Mutating a minibinder against a Pseudomonas N-acetyltransferase

The target was an N-acetyltransferase from Pseudomonas.

Target sequence: MDWFDPLRDFFEHTRRKSPKSTKIEQPVQLVTERESSHPLQFGYPSPTIHAGIYAGSTRVGSIEYGLNPILDRVYVHKIDVDDQHRANGHGLATLKVLHEQHRVPIVPVHIWGSALGFWSKAKSALAKSGGSIAAEIRGEDEMDAETQRWVQLLNAKPVDPVDTSTPNKRRRMR

Starting binder sequence: MIQKPGESDEDWDFRVKLMHARARAFYARVRRDGLEEDFQELLEELKKSDSVDIQDAYSYLKMLAQ

Co-folded model of the target and the binder:
């Protein structure tokens, strides 16, 4: 178990404590089929995950996604619902699963023209549930900028407990 | 976080920075969603763990919530 797993599961447990959240409202589930991680891959060392999308026991599509190392965004590289299962809301349901599991903005990576309508609808739908679809990453310059963003957060100054401006508090060694 | 056998100081430092950054992002989400009471329950669960890594995360999260 990853040491961070109890924190990740926290949002699912909190949702289940609400009277309405005791219902299972995720009509699809994601089953990881493979992972890849290479030093030159976007989001390294976090893996890109290749998962099947299941409605019950039926595999209705696939998704390629991953988080960055600080786990503050989900990047969706590809989401594909098989032709015979389209128009059943499985793509949106998949994004809802990612939102409920991670509670961070979802970032589309290189949206194909045929998917523009889907992502526009997804943005509106997730906003109603407290989620968000962030701006698309379209190319290497935007990928580099996103990498810089989370690298800067990784290196951000911690809370400054030793040099606190709080008056009249005992000093504490960190 | 205990340095692993054969791990360089640089790799160890990265793992610590990564743990801290993940904890900060997590707590920001807790605050954004108004889940501070449920978060205190999580802290009590983490406090009981025998894992050194979980104890380090607990200590950092506790400091963030002060």
């Amino acid at each position: 178990m990853d040491w961070f797993d109890p924190l990740r599961d926290f949002f699912e447990h909190t949702r289940r404590k609400s009277p309405k959240s005791t219902k299972i409202e995720q009509p699809v589930q994601l089953v990881t089929e493979r992972e890849s991680s290479h030093p030159l891959q976007f989001g390294y060392p976090s893996p890109t995950i290749h998962a099947g999308i299941y409605a019950g026991s039926t595999r209705v599509g696939s998704i390629e996604y991953g988080l960055n190392p600080i786990l503050d965004r989900v990047y969706v590289h590809k989401i594909d619902v098989d032709d015979q299962h389209r128009a059943n809301g499985h793509g949106l349901a998949t994004l809802k699963v990612l939102h409920e599991q991670h509670r961070v903005p979802i970032v589309p990576v290189h949206i194909w023209g045929s998917a523009l309508g889907f992502w526009s609808k997804a943005k509106s739908a997730l906003a109603k549930s407290g989620g968000s679809i962030a701006a698309e990453i379209r190319g290497e310059d935007e990928m580099d900028a996103e990498t810089q963003r989370w690298v800067q957060l990784l290196n951000a100054k911690p809370v400054d407990p030793v040099d606190t401006s709080t008056p009249n508090k005992r000093r504490r060694m960190r | 976080m205990i340095q692993k056998p054969g791990e360089s100081d640089e790799d160890w430092d990265f793992r610590v920075k990564l743990m801290h950054a993940r904890a900060r992002a997590f707590y920001a989400r807790v605050r954004r969603d108004g889940l501070e009471e449920d978060f205190q329950e999580l802290l009590e669960e983490l406090k009981k763990s025998d894992s050194v890594d979980i104890q380090d995360a607990y200590s950092y999260l506790k400091m963030l919530a002060q």

All structures and binding outcomes here were predicted, and none was measured by experiment.

The starting binder served as the first working design. Arg29Glu replaced an arginine on its first helix that lay against target Phe11, Arg103 and Val104 and hydrogen-bonded to the His102 backbone. All told, the mutant was predicted to bind more weakly. It could not be placed reliably on the target, so no contacts explained the loss.

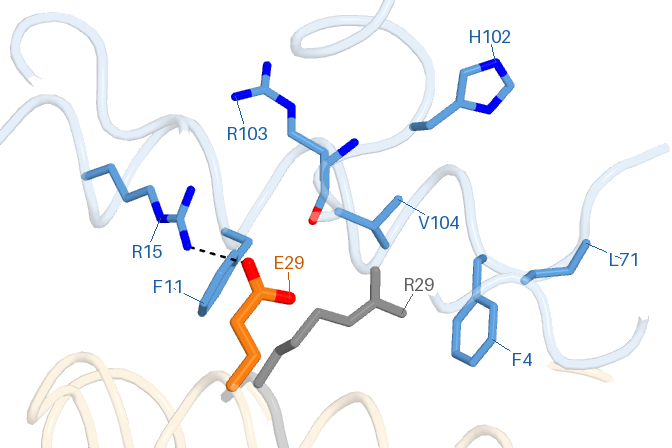
Arg29Glu, with the old side chain gray, the new one orange and target residues, including Phe11 and Arg103, blue. In every panel, a dashed line is a polar contact in that particular model; the discussion ignores those that don't recur across predictions.

Tyr60Phe removed the hydroxyl from a third-helix tyrosine that grazed target Pro158, Val159 and Arg174. The prediction suggested little change in affinity. The phenylalanine made no lasting target contact, and the hydroxyl seemed dispensable.

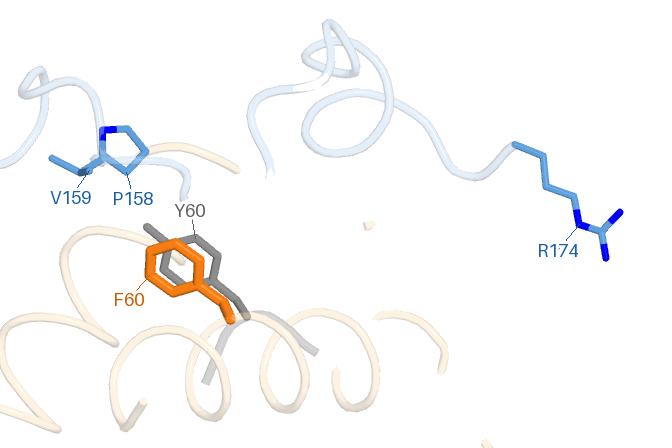
Tyr60Phe with target Pro158, Val159 and Arg174.

Arg29His put a shorter, ring-shaped side chain in place of the arginine beside target Phe11 and Arg103. Compared with the working design, its predicted binding was judged about equivalent. Histidine still touched both residues and hydrogen-bonded to the Arg103 backbone, while binder Arg32 and Asp33 lost their polar links to Arg103. The gains and losses may have cancelled.

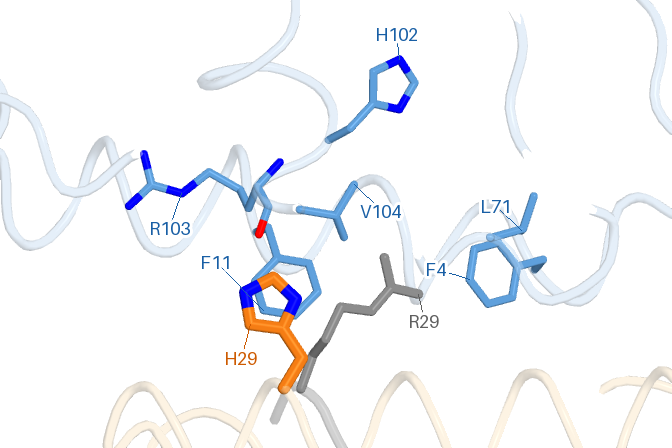
Arg29His with target Phe11, His102 and Arg103.

Ala25Phe enlarged a first-helix alanine that scarcely reached target Ile70 and Asp72. With it in place, the binder appeared to match the working design in computed binding. The ring met both residues and target Leu153, but contacts elsewhere with target Trp3, Phe4 and Leu7 were lost, perhaps offsetting the added packing.

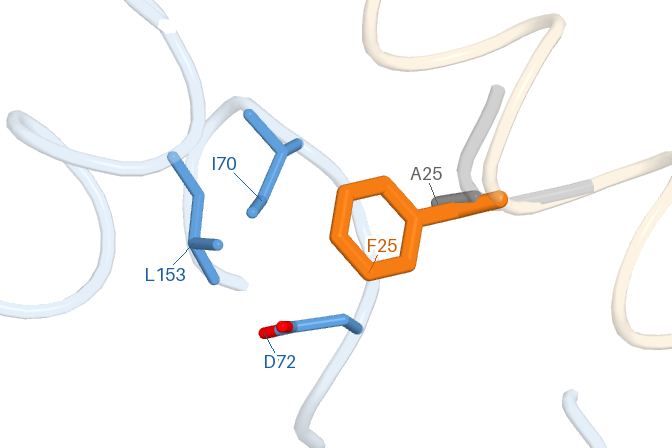
Ala25Phe with target Ile70, Asp72 and Leu153.

Arg22Tyr/Arg29Trp made two first-helix arginines aromatic. Arg22 had rested against target Phe4, Ile70 and Leu71 and hydrogen-bonded to the Pro69 backbone, while Arg29 adjoined target Phe11 and Arg103. The modelled association seemed to deteriorate, and no dependable arrangement emerged. Rigid rings may have failed to reproduce the arginines' hydrogen bonds, although neither mutation could be blamed alone.

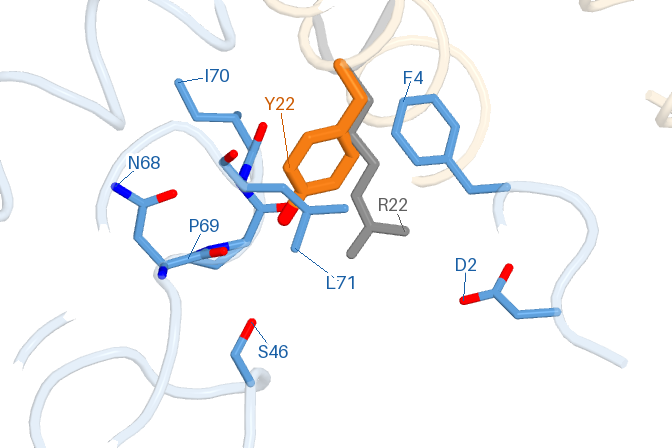
Arg22Tyr, overlaid on the earlier design's pose, with target Phe4, Pro69, Ile70 and Leu71.

Ala57Val added two methyl groups to a third-helix residue touching target Trp3. In its presence, predicted binding appeared enhanced, and this mutant replaced the starting binder as the working design. Valine retained Trp3 and also reached target Leu7, probably filling hydrophobic space that alanine left empty. Elsewhere, binder Arg24 gained a hydrogen bond to the backbone of target Ala156, while binder Leu42 lost touch with Leu7.

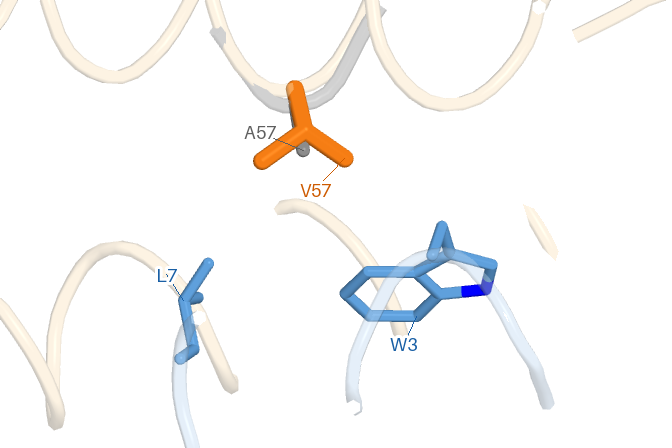
Ala57Val with target Trp3 and Leu7.

Phe26Leu removed a first-helix ring nestled among target Leu7, Phe10 and Phe11. Overall, the mutant was predicted to bind far more weakly, and its position on the target was uncertain. Hydrophobicity alone was apparently insufficient, since leucine lacks the size and flat face that suit a cluster of aromatic rings.

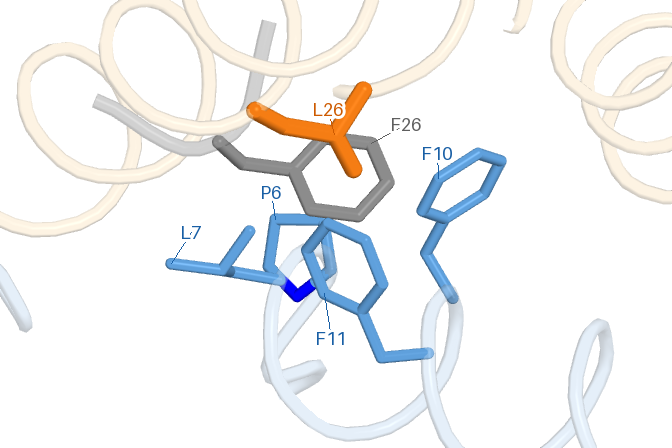
Phe26Leu with target Leu7, Phe10 and Phe11.

Arg29Val replaced the arginine that now touched target Phe11 and Val104 and bonded to the His102 backbone. The calculation flagged it as probably neutral for affinity. Valine lay against target Phe11 and Arg103. Like histidine, it preserved the Phe11 contact, suggesting that packing mattered more here than arginine's charge or hydrogen bond.

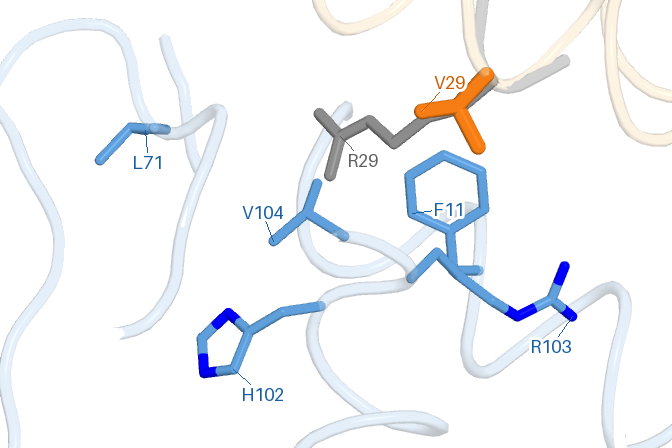
Arg29Val with target Phe11, His102 and Arg103.

Trp12Phe/Asp38Glu altered a first-helix tryptophan with no persistent target contact and a second-helix aspartate that touched target Phe10 and Thr14 and formed a salt bridge with Lys17. Against the working design, predicted binding was judged much the same. Binder Phe12 remained disengaged, and Glu38 kept the packing without the salt bridge. That ion pair may have contributed little, though the paired mutations left this uncertain.

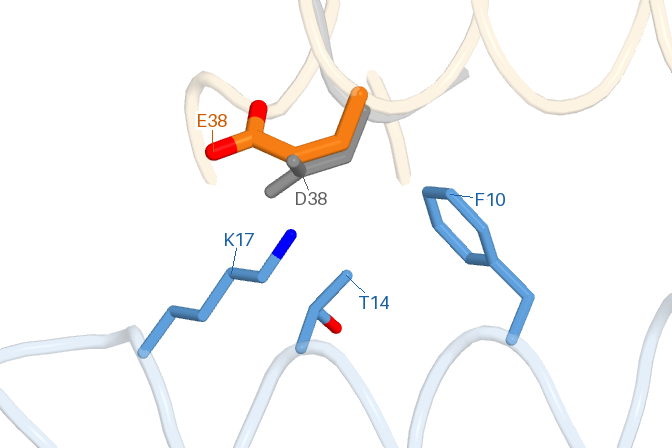
Asp38Glu with target Phe10, Thr14 and Lys17.

Ala25Leu/Phe39Tyr changed the alanine near target Ile70 and Asp72 and a second-helix phenylalanine that only brushed target Phe10. With both in place, the binder was predicted to fall far short of the working design. No trustworthy complex was available to explain why. Position 25 had tolerated the larger phenylalanine, which cast some suspicion on the Tyr39 hydroxyl, but neither mutation was tested alone.

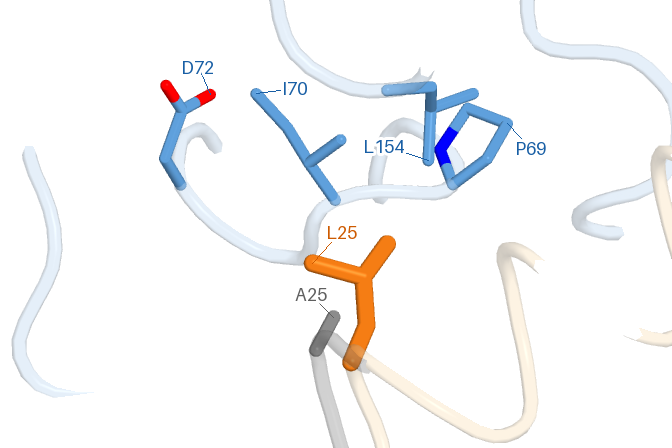
Ala25Leu with target Pro69, Ile70, Asp72 and Leu154.

Arg22Phe replaced the arginine spanning target Trp3, Phe4, Ile70 and Leu71 and bonding to the Pro69 backbone. The computed association seemed to deteriorate sharply, and the binder found no convincing placement. Arginine offers both a flexible stalk for packing and a tip that donates hydrogen bonds, a combination that phenylalanine probably could not replace.

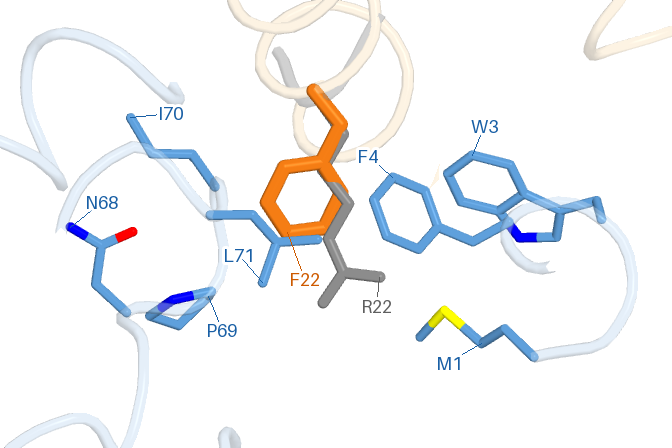
Arg22Phe, overlaid on the earlier design's pose, with target Trp3, Phe4, Pro69 and Ile70.

Lys17Val shortened a first-helix lysine that leaned on target Leu154. In its presence, predicted binding appeared diminished. The complex was too uncertain to show a cause, but valine may have lacked the necessary reach, and its beta-branched shape is generally less favorable in a helix.

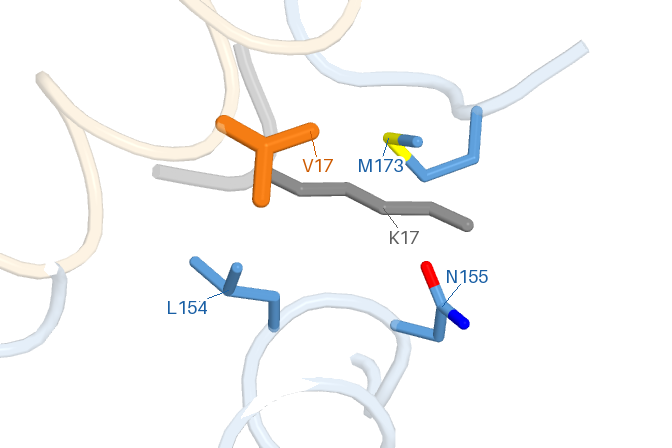
Lys17Val with target Leu154, Asn155 and Met173.

Asp33Glu lengthened an acidic residue late in the first helix, now in only glancing contact with target Phe11 and Arg103. On balance, the mutant was predicted to bind more strongly, and it became the working design. Glutamate formed a salt bridge with Arg103, its extra methylene presumably bringing the same charge within easier reach. Binder Arg22 and Arg29 also gained hydrogen bonds to target Ser46 and the Gln101 backbone, respectively.

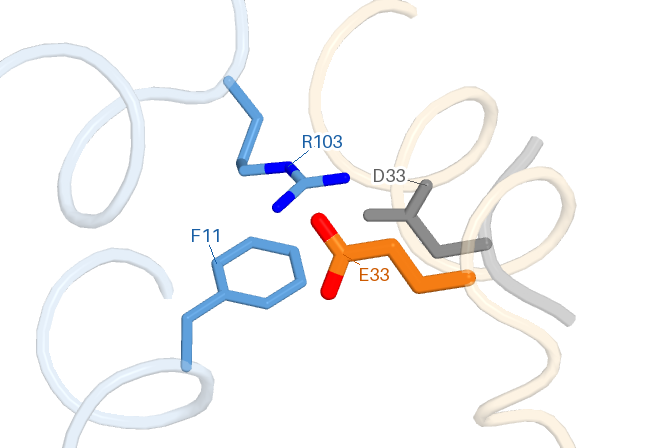
Asp33Glu with target Phe11 and Arg103.

Ala25Val/Leu42Phe enlarged the alanine bordering target Ile70 and a second-helix leucine resting on target Phe10. The prediction signalled an affinity gain, and both mutations were carried forward. Val25 touched target Asp72, and Phe42 spread across target Pro6, Leu7 and Phe10, although the hydrogen bonds to target Ser46 and Gln101 disappeared. Broader nonpolar coverage was a plausible cause, but the credit could not be assigned to either mutation.

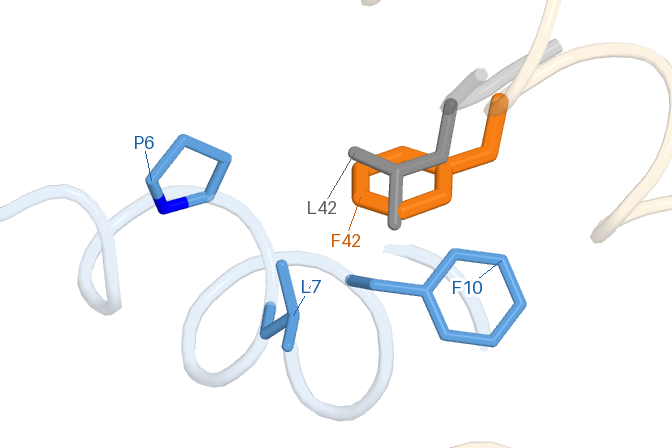
Leu42Phe with target Pro6, Leu7 and Phe10.

Phe26Glu substituted an acid for the ring among target Leu7, Phe10 and Phe11. Relative to the working design, its predicted binding was judged far worse. Glutamate still touched Leu7 and Phe11, but both it and binder Val30 lost Phe10. Burying a charge was probably costly and, as with leucine, the aromatic face was missing.

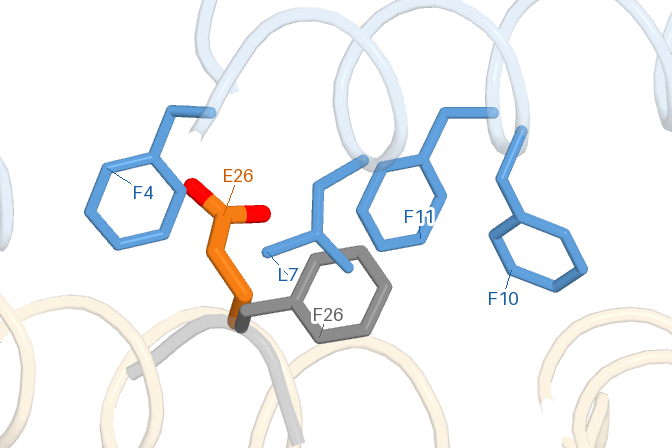
Phe26Glu with target Leu7, Phe10 and Phe11.

Met19Phe replaced a first-helix methionine lying against target Trp3. With this mutation, the binder was expected to underperform the working design by a wide margin. Phenylalanine kept Trp3 and added target Met173. Binder Met1 left Trp3 as the binder's N-terminus formed backbone hydrogen bonds with target Arg171 and Met173, and binder Leu46 lost target Pro6. These new links to the target's tail apparently did not repay the disturbance around Trp3 and Pro6.

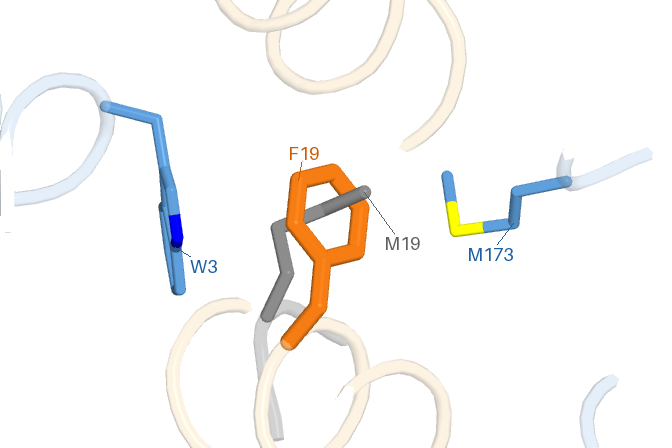
Met19Phe with target Trp3 and Met173.

Arg22Phe/Val30Leu changed the arginine bonded to target Pro69 and a first-helix valine touching target Phe10 and Phe11. The predicted association seemed to weaken greatly, leaving no well-defined complex. Arg22Phe alone had caused a large loss and could have accounted for this one, so the effect of Val30Leu remained unknown.

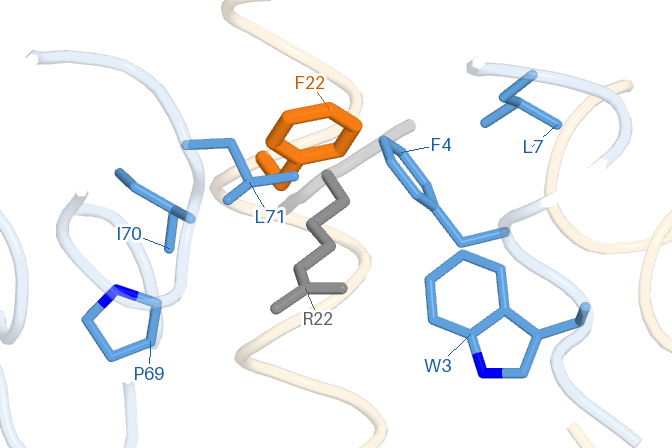
Arg22Phe, overlaid on the earlier design's pose, with target Trp3, Phe4, Leu7 and Pro69.

Leu46Val trimmed a second-helix leucine that met target Pro6. In its presence, modelled binding appeared greatly diminished. Valine held no consistent target contact, although binder Phe39 now met target Phe10. Leucine's extra length was probably needed to reach the proline ring.

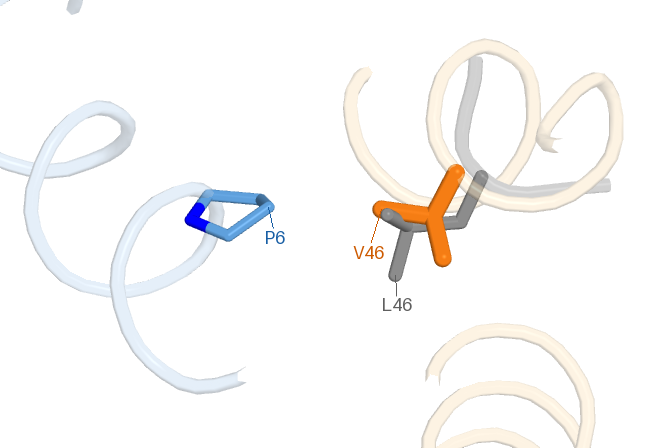
Leu46Val with target Pro6.

Met19Trp put a bulky indole in place of the methionine beside target Trp3. All told, the mutant was predicted to bind far more weakly. The binder shifted, and its Trp19 met target Met173 instead of Trp3. Binder Arg22 lost target Trp3 and Phe4, and binder Phe42 lost target Leu7. As with phenylalanine, a rigid ring seemed to fit poorly where flexible methionine had lain.

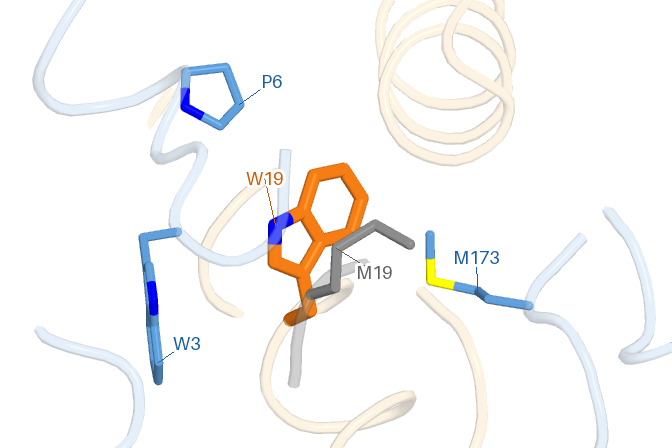
Met19Trp with target Trp3, Pro6 and Met173.

The best design overall carried Ala25Val/Asp33Glu/Leu42Phe/Ala57Val. It was predicted to bind far better than the starting binder, and its interface was modelled with confidence.

Final binder sequence: MIQKPGESDEDWDFRVKLMHARARVFYARVRREGLEEDFQEFLEELKKSDSVDIQDVYSYLKMLAQ

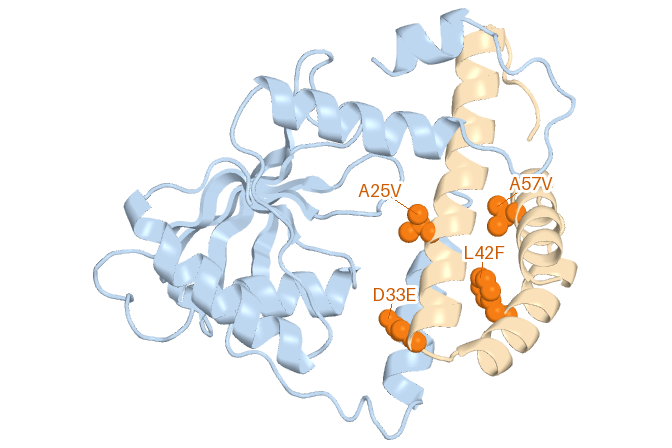
The final complex, with the target pale blue, the binder pale orange and side chains differing from the start as orange spheres.

The predictions favored close hydrophobic coverage of target Trp3, Pro6, Leu7, Phe10 and Phe11. On the binder, this meant an aromatic ring at 26, flexible methionine at 19, leucine's reach at 46 and valine at 57, with Phe42 favored together with Val25. The preferred polar partners were binder Arg22 for the target Pro69 backbone and binder Glu33 for target Arg103, while the long binder Lys17 suited target Leu154. Binder position 29 accepted arginine, histidine or valine. The predictions argued against aromatic rings at binder positions 19 and 22, glutamate at 26 or 29, and smaller side chains at 17, 26 or 46.